A binding site made largely of helix surfaces poses a chemical problem: most of its backbone is already hydrogen-bonded, so a partner must work with exposed side chains and neighbouring loops. The site considered here, on a bacterial hemerythrin domain-containing protein, mixes acidic, small polar and nonpolar residues, and the partner is a nanobody. All structures and outcomes below are model predictions, untested by experiment.

Target sequence: MKRERYLRDLSSEHHQALGLAREISTRVAEAVNFPALCDRVRSVFTTELTPHFVFEEQVILPELARLGESELVARTLKEHRQLRELVARLDENSALDEFAQLLKAHVRFEERTLFAVCQERFDAQAIAAIEKRSTQN

Starting nanobody: QVQLQESGGGLVQAGGSLRLSCAVSGITFSDYAMYWYRQAPGKQRELVAIIYTFGGTFYADSAKGRFTISRDNTKNTVYLQMDNLKPEDTAVYYCNARGYGGNYWGQGTQVTVSS

Co-folded model of the target and the binder:
Amino acid sequence: MKRERYLRDLSSEHHQALGLAREISTRVAEAVNFPALCDRVRSVFTTELTPHFVFEEQVILPELARLGESELVARTLKEHRQLRELVARLDENSALDEFAQLLKAHVRFEERTLFAVCQERFDAQAIAAIEKRSTQN
Amino acid sequence: QVQLQESGGGLVQAGGSLRLSCAVSGITFSDYAMYWYRQAPGKQRELVAIIYTFGGTFYADSAKGRFTISRDNTKNTVYLQMDNLKPEDTAVYYCNARGYGGNYWGQGTQVTVSS
Repeated sequence: MKRERYLRDLSSEHHQALGLAREISTRVAEAVNFPALCDRVRSVFTTELTPHFVFEEQVILPELARLGESELVARTLKEHRQLRELVARLDENSALDEFAQLLKAHVRFEERTLFAVCQERFDAQAIAAIEKRSTQN
Repeated sequence: QVQLQESGGGLVQAGGSLRLSCAVSGITFSDYAMYWYRQAPGKQRELVAIIYTFGGTFYADSAKGRFTISRDNTKNTVYLQMDNLKPEDTAVYYCNARGYGGNYWGQGTQVTVSS
């Protein structure tokens, strides 16, 4: 299935996020440089994942909510919150592994379920609203 | 071989304006979303603005109403117009390109806003 243009940038960011999840899982299995890995994950989360989550929360999810997809919206917000909570405690025992597992599952949910529903349900009005919000200047 | 080169930084008085540019080579520029980040000394790097491949934009709260991101796909360049600059805008500004082919960063350009 070809990804619609308004979702394509988000899908490319998902590809990068899967790379991070693989890196975390590998480094945790090696049990080496744990503090450095935590610092790297915090950095990527702040600079790359947070903007991704904010765009979804401010642009994509409101349109899904308007269309009555409240369960998908609630799940997305819950998983974003869980990832934020895990990042806040990466120094704790299994938090890095939990973060990697949840990040991978979350990306799969968005690609396979959330974005598929977007492509099925968004009409020209919804897409125009997304594009208008994204081009505020 | 991918190269992102920022320019246009410098010293400016509070209330002034600067226009940053980031020239990109070694990728198909139109396939990449472009980002501006900044990092002040002792602080974490933070998002300033995004311009997506479809032309849509997003601004951090600190940038809304003062900064404008734009891109010229014929020149492989992204811009950040910064108006009404404040001392708290002082930072190194980085451009970043993200797409399926990779995630690439420039080396940054210093912006210093004096009071």

Residues are numbered sequentially along each chain, without an antibody numbering scheme. Each mutant is compared with the reference, the best design up to that point.

The first mutant, Y100H, alters a CDR3 tyrosine that rests against the target's Ser11, Ser12 and His15. Its engagement with the target likely remains about steady. Histidine touches only Ser12, but a smaller ring with polar atoms appears to be an adequate substitute.

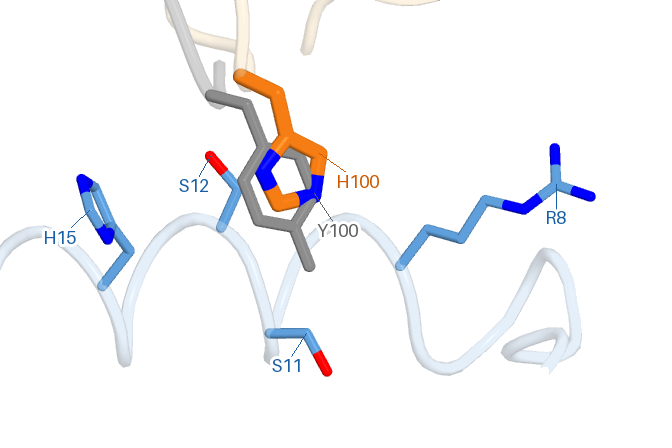
Y100H beside target Arg8, Ser11, Ser12 and His15, with the old side chain gray, the new one orange and target residues blue. Each close-up shows one of several predicted models, with close polar atoms joined by dashes; some don't hold up in repeat predictions, and the text doesn't count them.

Y100D replaces the same tyrosine with a short, charged residue. If this change were made, binding would probably be compromised. Aspartate hydrogen-bonds to the target's Ser12 through its backbone but loses the packing, which suggests that polarity cannot make up for a missing ring.

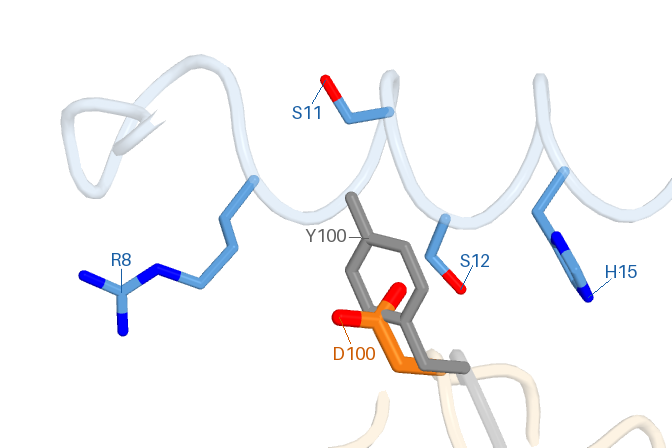
Y100D near target Ser11, Ser12 and His15.

Y52F and T53R come together in CDR2. Tyr52 packs against the target's Asp9, while Thr53 hydrogen-bonds to Asp9 and, through its backbone, to both Asp9 and Arg5. Predicted binding goes down sharply, and no reliable bound arrangement emerges. Arginine may be too long to reproduce threonine's close fit, although the two changes cannot be separated.

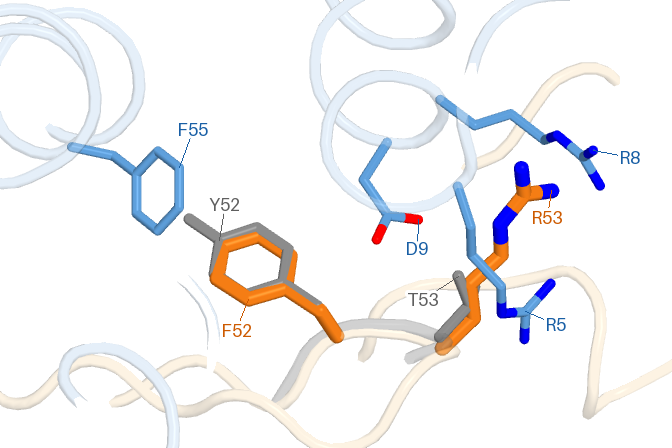
Y52F and T53R laid onto the reference pose, near target Arg5, Asp9 and Phe55.

The next mutant pairs Y52G with T57H, removing the ring that lies on the target's Asp9 and replacing a threonine whose backbone bonds to that of target Ser134. The pair seems to hurt modelled binding badly. The nanobody's placement becomes uncertain; lost packing, a looser loop or histidine's bulk could each contribute.

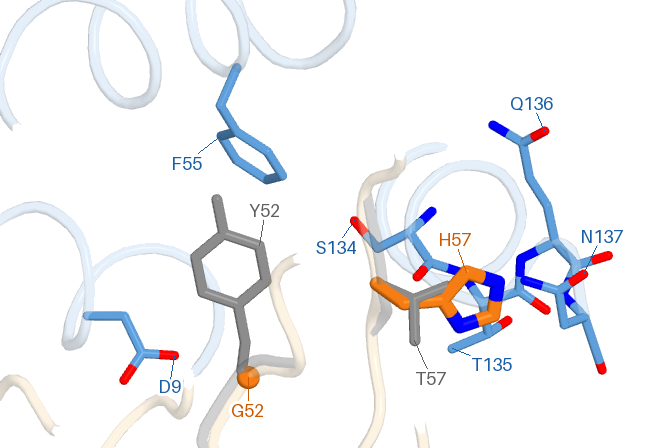
Y52G and T57H laid onto the reference pose, near target Asp9, Phe55 and Ser134.

F54K exchanges a CDR2 phenylalanine that lies against the target's Arg5, Tyr6 and Ser134. When it is applied, contact with the target should weaken greatly. No dependable complex is found, perhaps because a flexible, positive chain is a poor replacement for a ring beside Arg5.

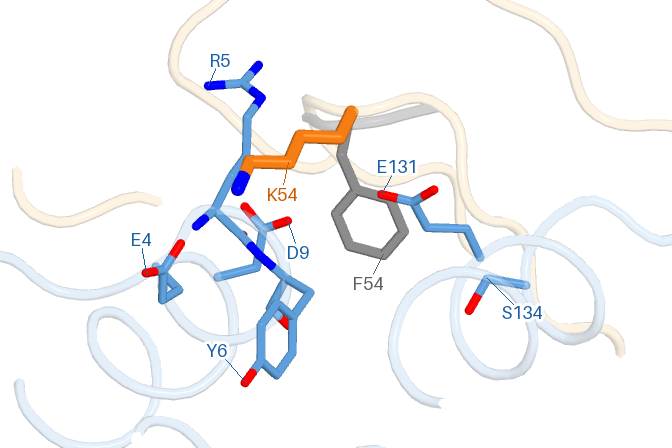
F54K laid onto the reference pose, near target Arg5, Tyr6 and Ser134.

F54L puts a branched, nonpolar side chain in place of that same ring. This mutant's engagement likely fades steeply, again without a trustworthy pose. Hydrophobicity alone is apparently insufficient here, and shape or rigidity may matter more.

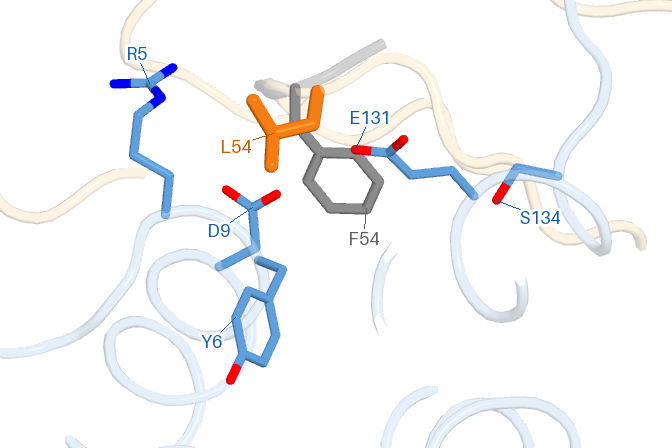
F54L near target Arg5, Tyr6 and Ser134.

Y35W enlarges a CDR1 residue that hydrogen-bonds to the target's Glu13. With this change, binding would probably be much improved, and the mutant becomes the reference. Tryptophan gives up the bond and packs against target Glu48 and Pro51, while the binder's Phe58 gains contact with Thr135. The broad indole plausibly buries enough surface to outweigh one polar interaction.

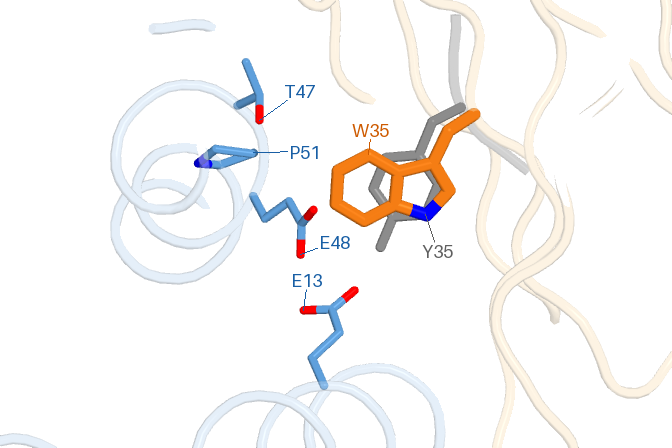
Y35W among target Glu13, Thr47, Glu48 and Pro51.

D31N and F54P are made together. Asp31, in CDR1, has no lasting contact with the target, whereas Phe54 now lies against target Arg5, Tyr6, Phe55 and Glu131. Predicted binding goes up, and both changes are carried forward. Asn31 likewise stays clear of the target, and Pro54 touches only Arg5 and Glu131. The binder's Leu47 gains contact with Thr47, and its Lys64 loses a hydrogen bond to Gln136. Proline may stiffen the loop in a useful shape, but the gain cannot be assigned to either change alone.

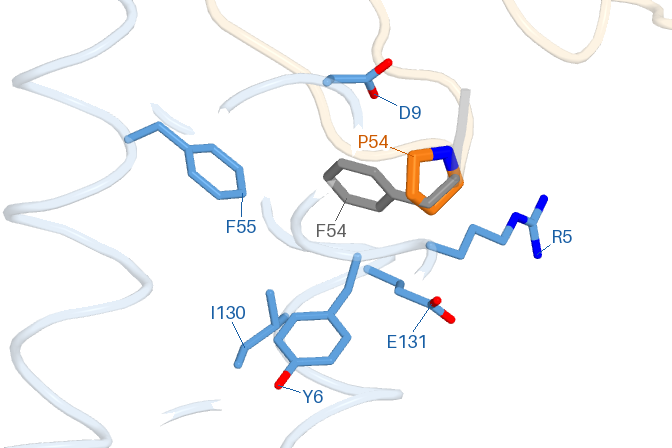
F54P near target Arg5, Tyr6, Phe55 and Glu131.

T57L replaces a CDR2 threonine that in this reference hydrogen-bonds to the target's Ser134, while its backbone pairs with Arg133 and Thr135. The change seems to hurt predicted binding severely. The backbone bonds survive, but leucine merely leans on Ser134, and the binder's Leu47 loses its contact with Thr47. The threonine hydroxyl probably helps secure this polar stretch.

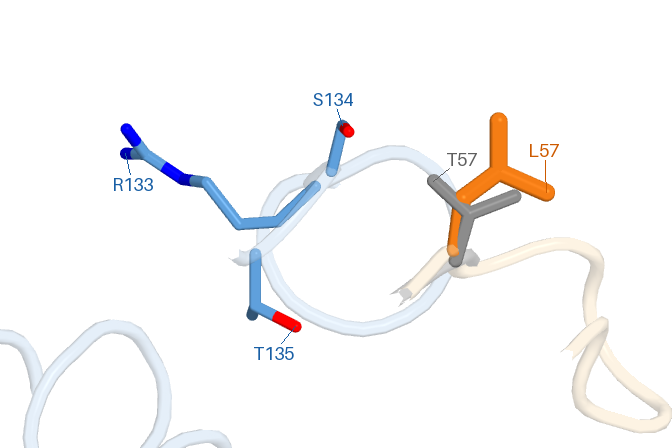
T57L beside target Arg133, Ser134 and Thr135.

W35Y and P54F restore two starting residues, replacing the tryptophan on target Glu48 and Pro51 and the proline on Arg5 and Glu131. When both are applied, contact should weaken greatly. Tyr35 regains its bond to Glu13, Phe54 meets Tyr6, Asp9, Phe55 and Glu131, and the binder's Lys64 bonds to Gln136 again. However, its Leu47 leaves Thr47 and its Gly56 loses a backbone bond to Glu131. Only D31N remains here, so that change evidently cannot sustain the earlier gains by itself.

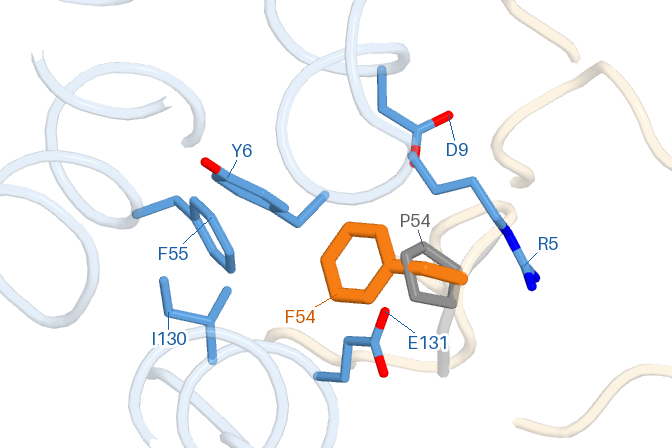
P54F near target Tyr6, Asp9, Phe55 and Glu131.

A33I adds bulk to a CDR1 alanine that just grazes the target's Asp9. The mutant's engagement likely fades drastically. No convincing binding position is found, possibly because isoleucine crowds a tight space next to an acidic side chain.

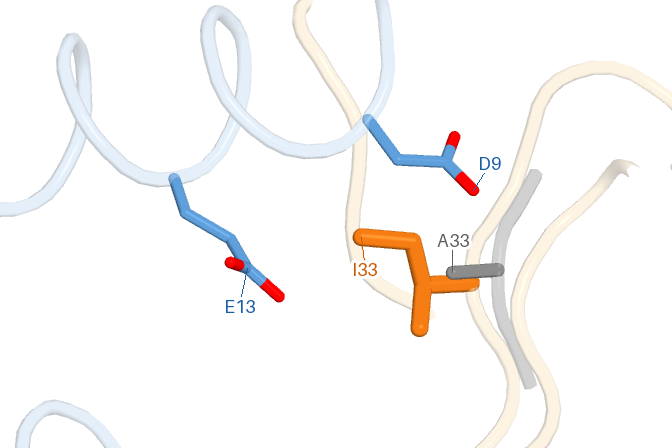
A33I near target Asp9 and Glu13.

P54S opens up the position where proline's ring meets the target's Arg5 and Glu131. If it were made, binding would probably be seriously compromised. Serine keeps only the Glu131 contact. Alongside the lysine and leucine results, this suggests that the position prefers a rigid ring, and that small size does not explain proline's suitability.

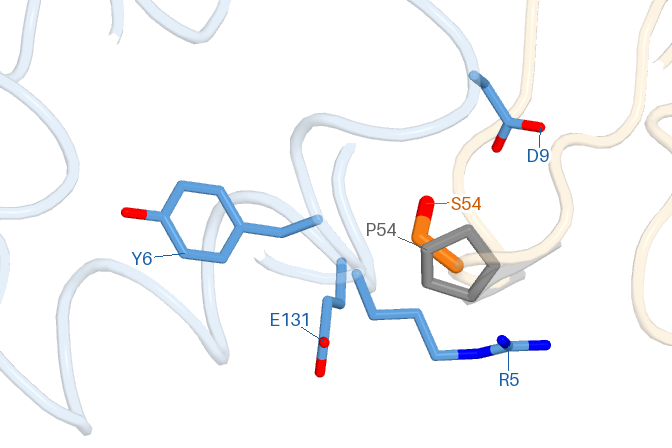
P54S near target Arg5 and Glu131.

Y100F removes the hydroxyl from a tyrosine that now packs against the target's Arg8, Ser11 and Ser12 and hydrogen-bonds to the backbone of both serines. Predicted binding drops sharply, leaving no well-defined pose. Since histidine was tolerated in an earlier reference and aspartate was not, the site appears to want a ring that can also hydrogen-bond.

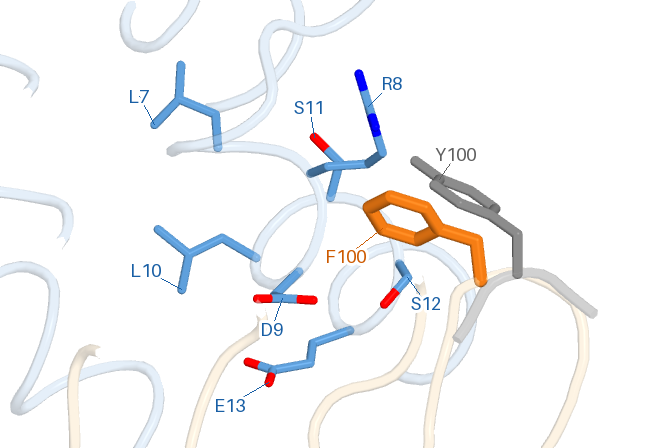
Y100F laid onto the reference pose, near target Arg8, Ser11 and Ser12.

Y59N alters a CDR2 residue whose backbone pairs with the target's Thr135 and Asn137. It seems to matter little for modelled binding, and the reference stays. Asparagine keeps those bonds and adds one to the Thr135 backbone, while the binder's Asp61 gains a backbone bond to Asn137. The position probably works mainly through its main chain, and the extra bonds bring no clear benefit.

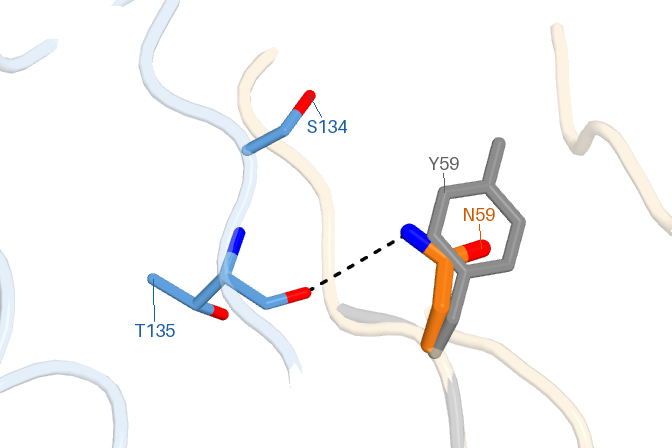
Y59N beside target Ser134 and Thr135.

G56F introduces a ring at a CDR2 glycine whose backbone bonds to the target's Glu131. When it is applied, contact should strengthen, and this mutant becomes the reference. The pose shifts: phenylalanine nestles among target Val54, Phe55, Gln58, Val59, Ser134 and Asn137, and forms a backbone bond with Ser134. The binder's Pro54 now meets Phe55, and its Thr57 bonds to Asn137. In exchange, the binder's Trp35 and Leu47 leave Pro51, and its Tyr37 loses a bond to the Thr47 backbone. Covering this partly nonpolar patch plausibly repays those losses.

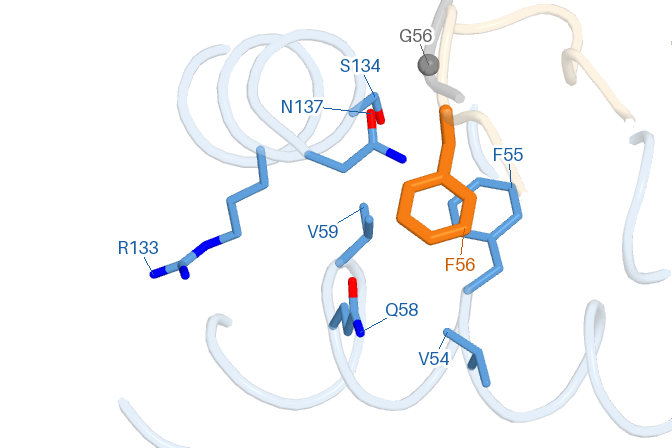
G56F among target Val54, Phe55, Gln58, Val59, Ser134 and Asn137.

The best design overall carries D31N, Y35W, F54P and G56F. It is predicted to bind far better than the starting nanobody, with a confidently modelled interface.

Final nanobody: QVQLQESGGGLVQAGGSLRLSCAVSGITFSNYAMWWYRQAPGKQRELVAIIYTPGFTFYADSAKGRFTISRDNTKNTVYLQMDNLKPEDTAVYYCNARGYGGNYWGQGTQVTVSS

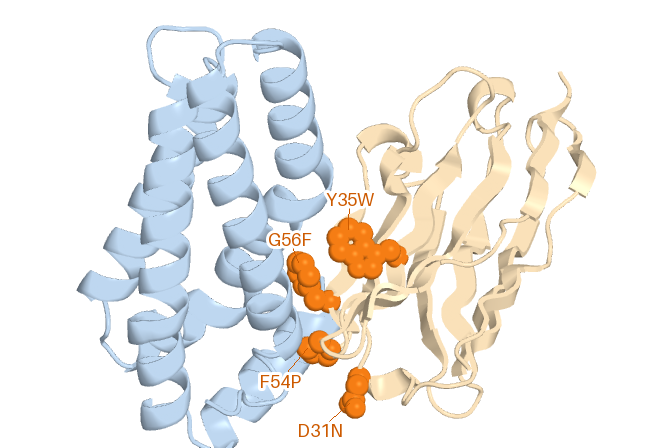
The final complex, with the target pale blue, the binder pale orange and the side chains that differ from the start as orange spheres.

For this target, the predictions favor broad aromatic side chains at two binder positions: tryptophan at 35, against target Glu48, and phenylalanine at 56, over Val54, Phe55 and Val59. They also favor a rigid ring at binder position 54, proline in the best design, and a hydrogen-bonding ring at 100, beside target Ser11 and Ser12. The binder's Tyr52 and Thr53 hold Asp9, and its Thr57 bonds to the target's C-terminal stretch; all three are best retained, although 52 and 53 were changed only in pairs. The binder's Leu47, Ile50 and Phe58 cover the helix from Thr47 to Val54, and its Arg98 forms a salt bridge with Glu48, but none of these was varied. The predictions disfavor isoleucine's bulk at 33, open-chain residues at 54, leucine at 57, and either aspartate or phenylalanine at 100.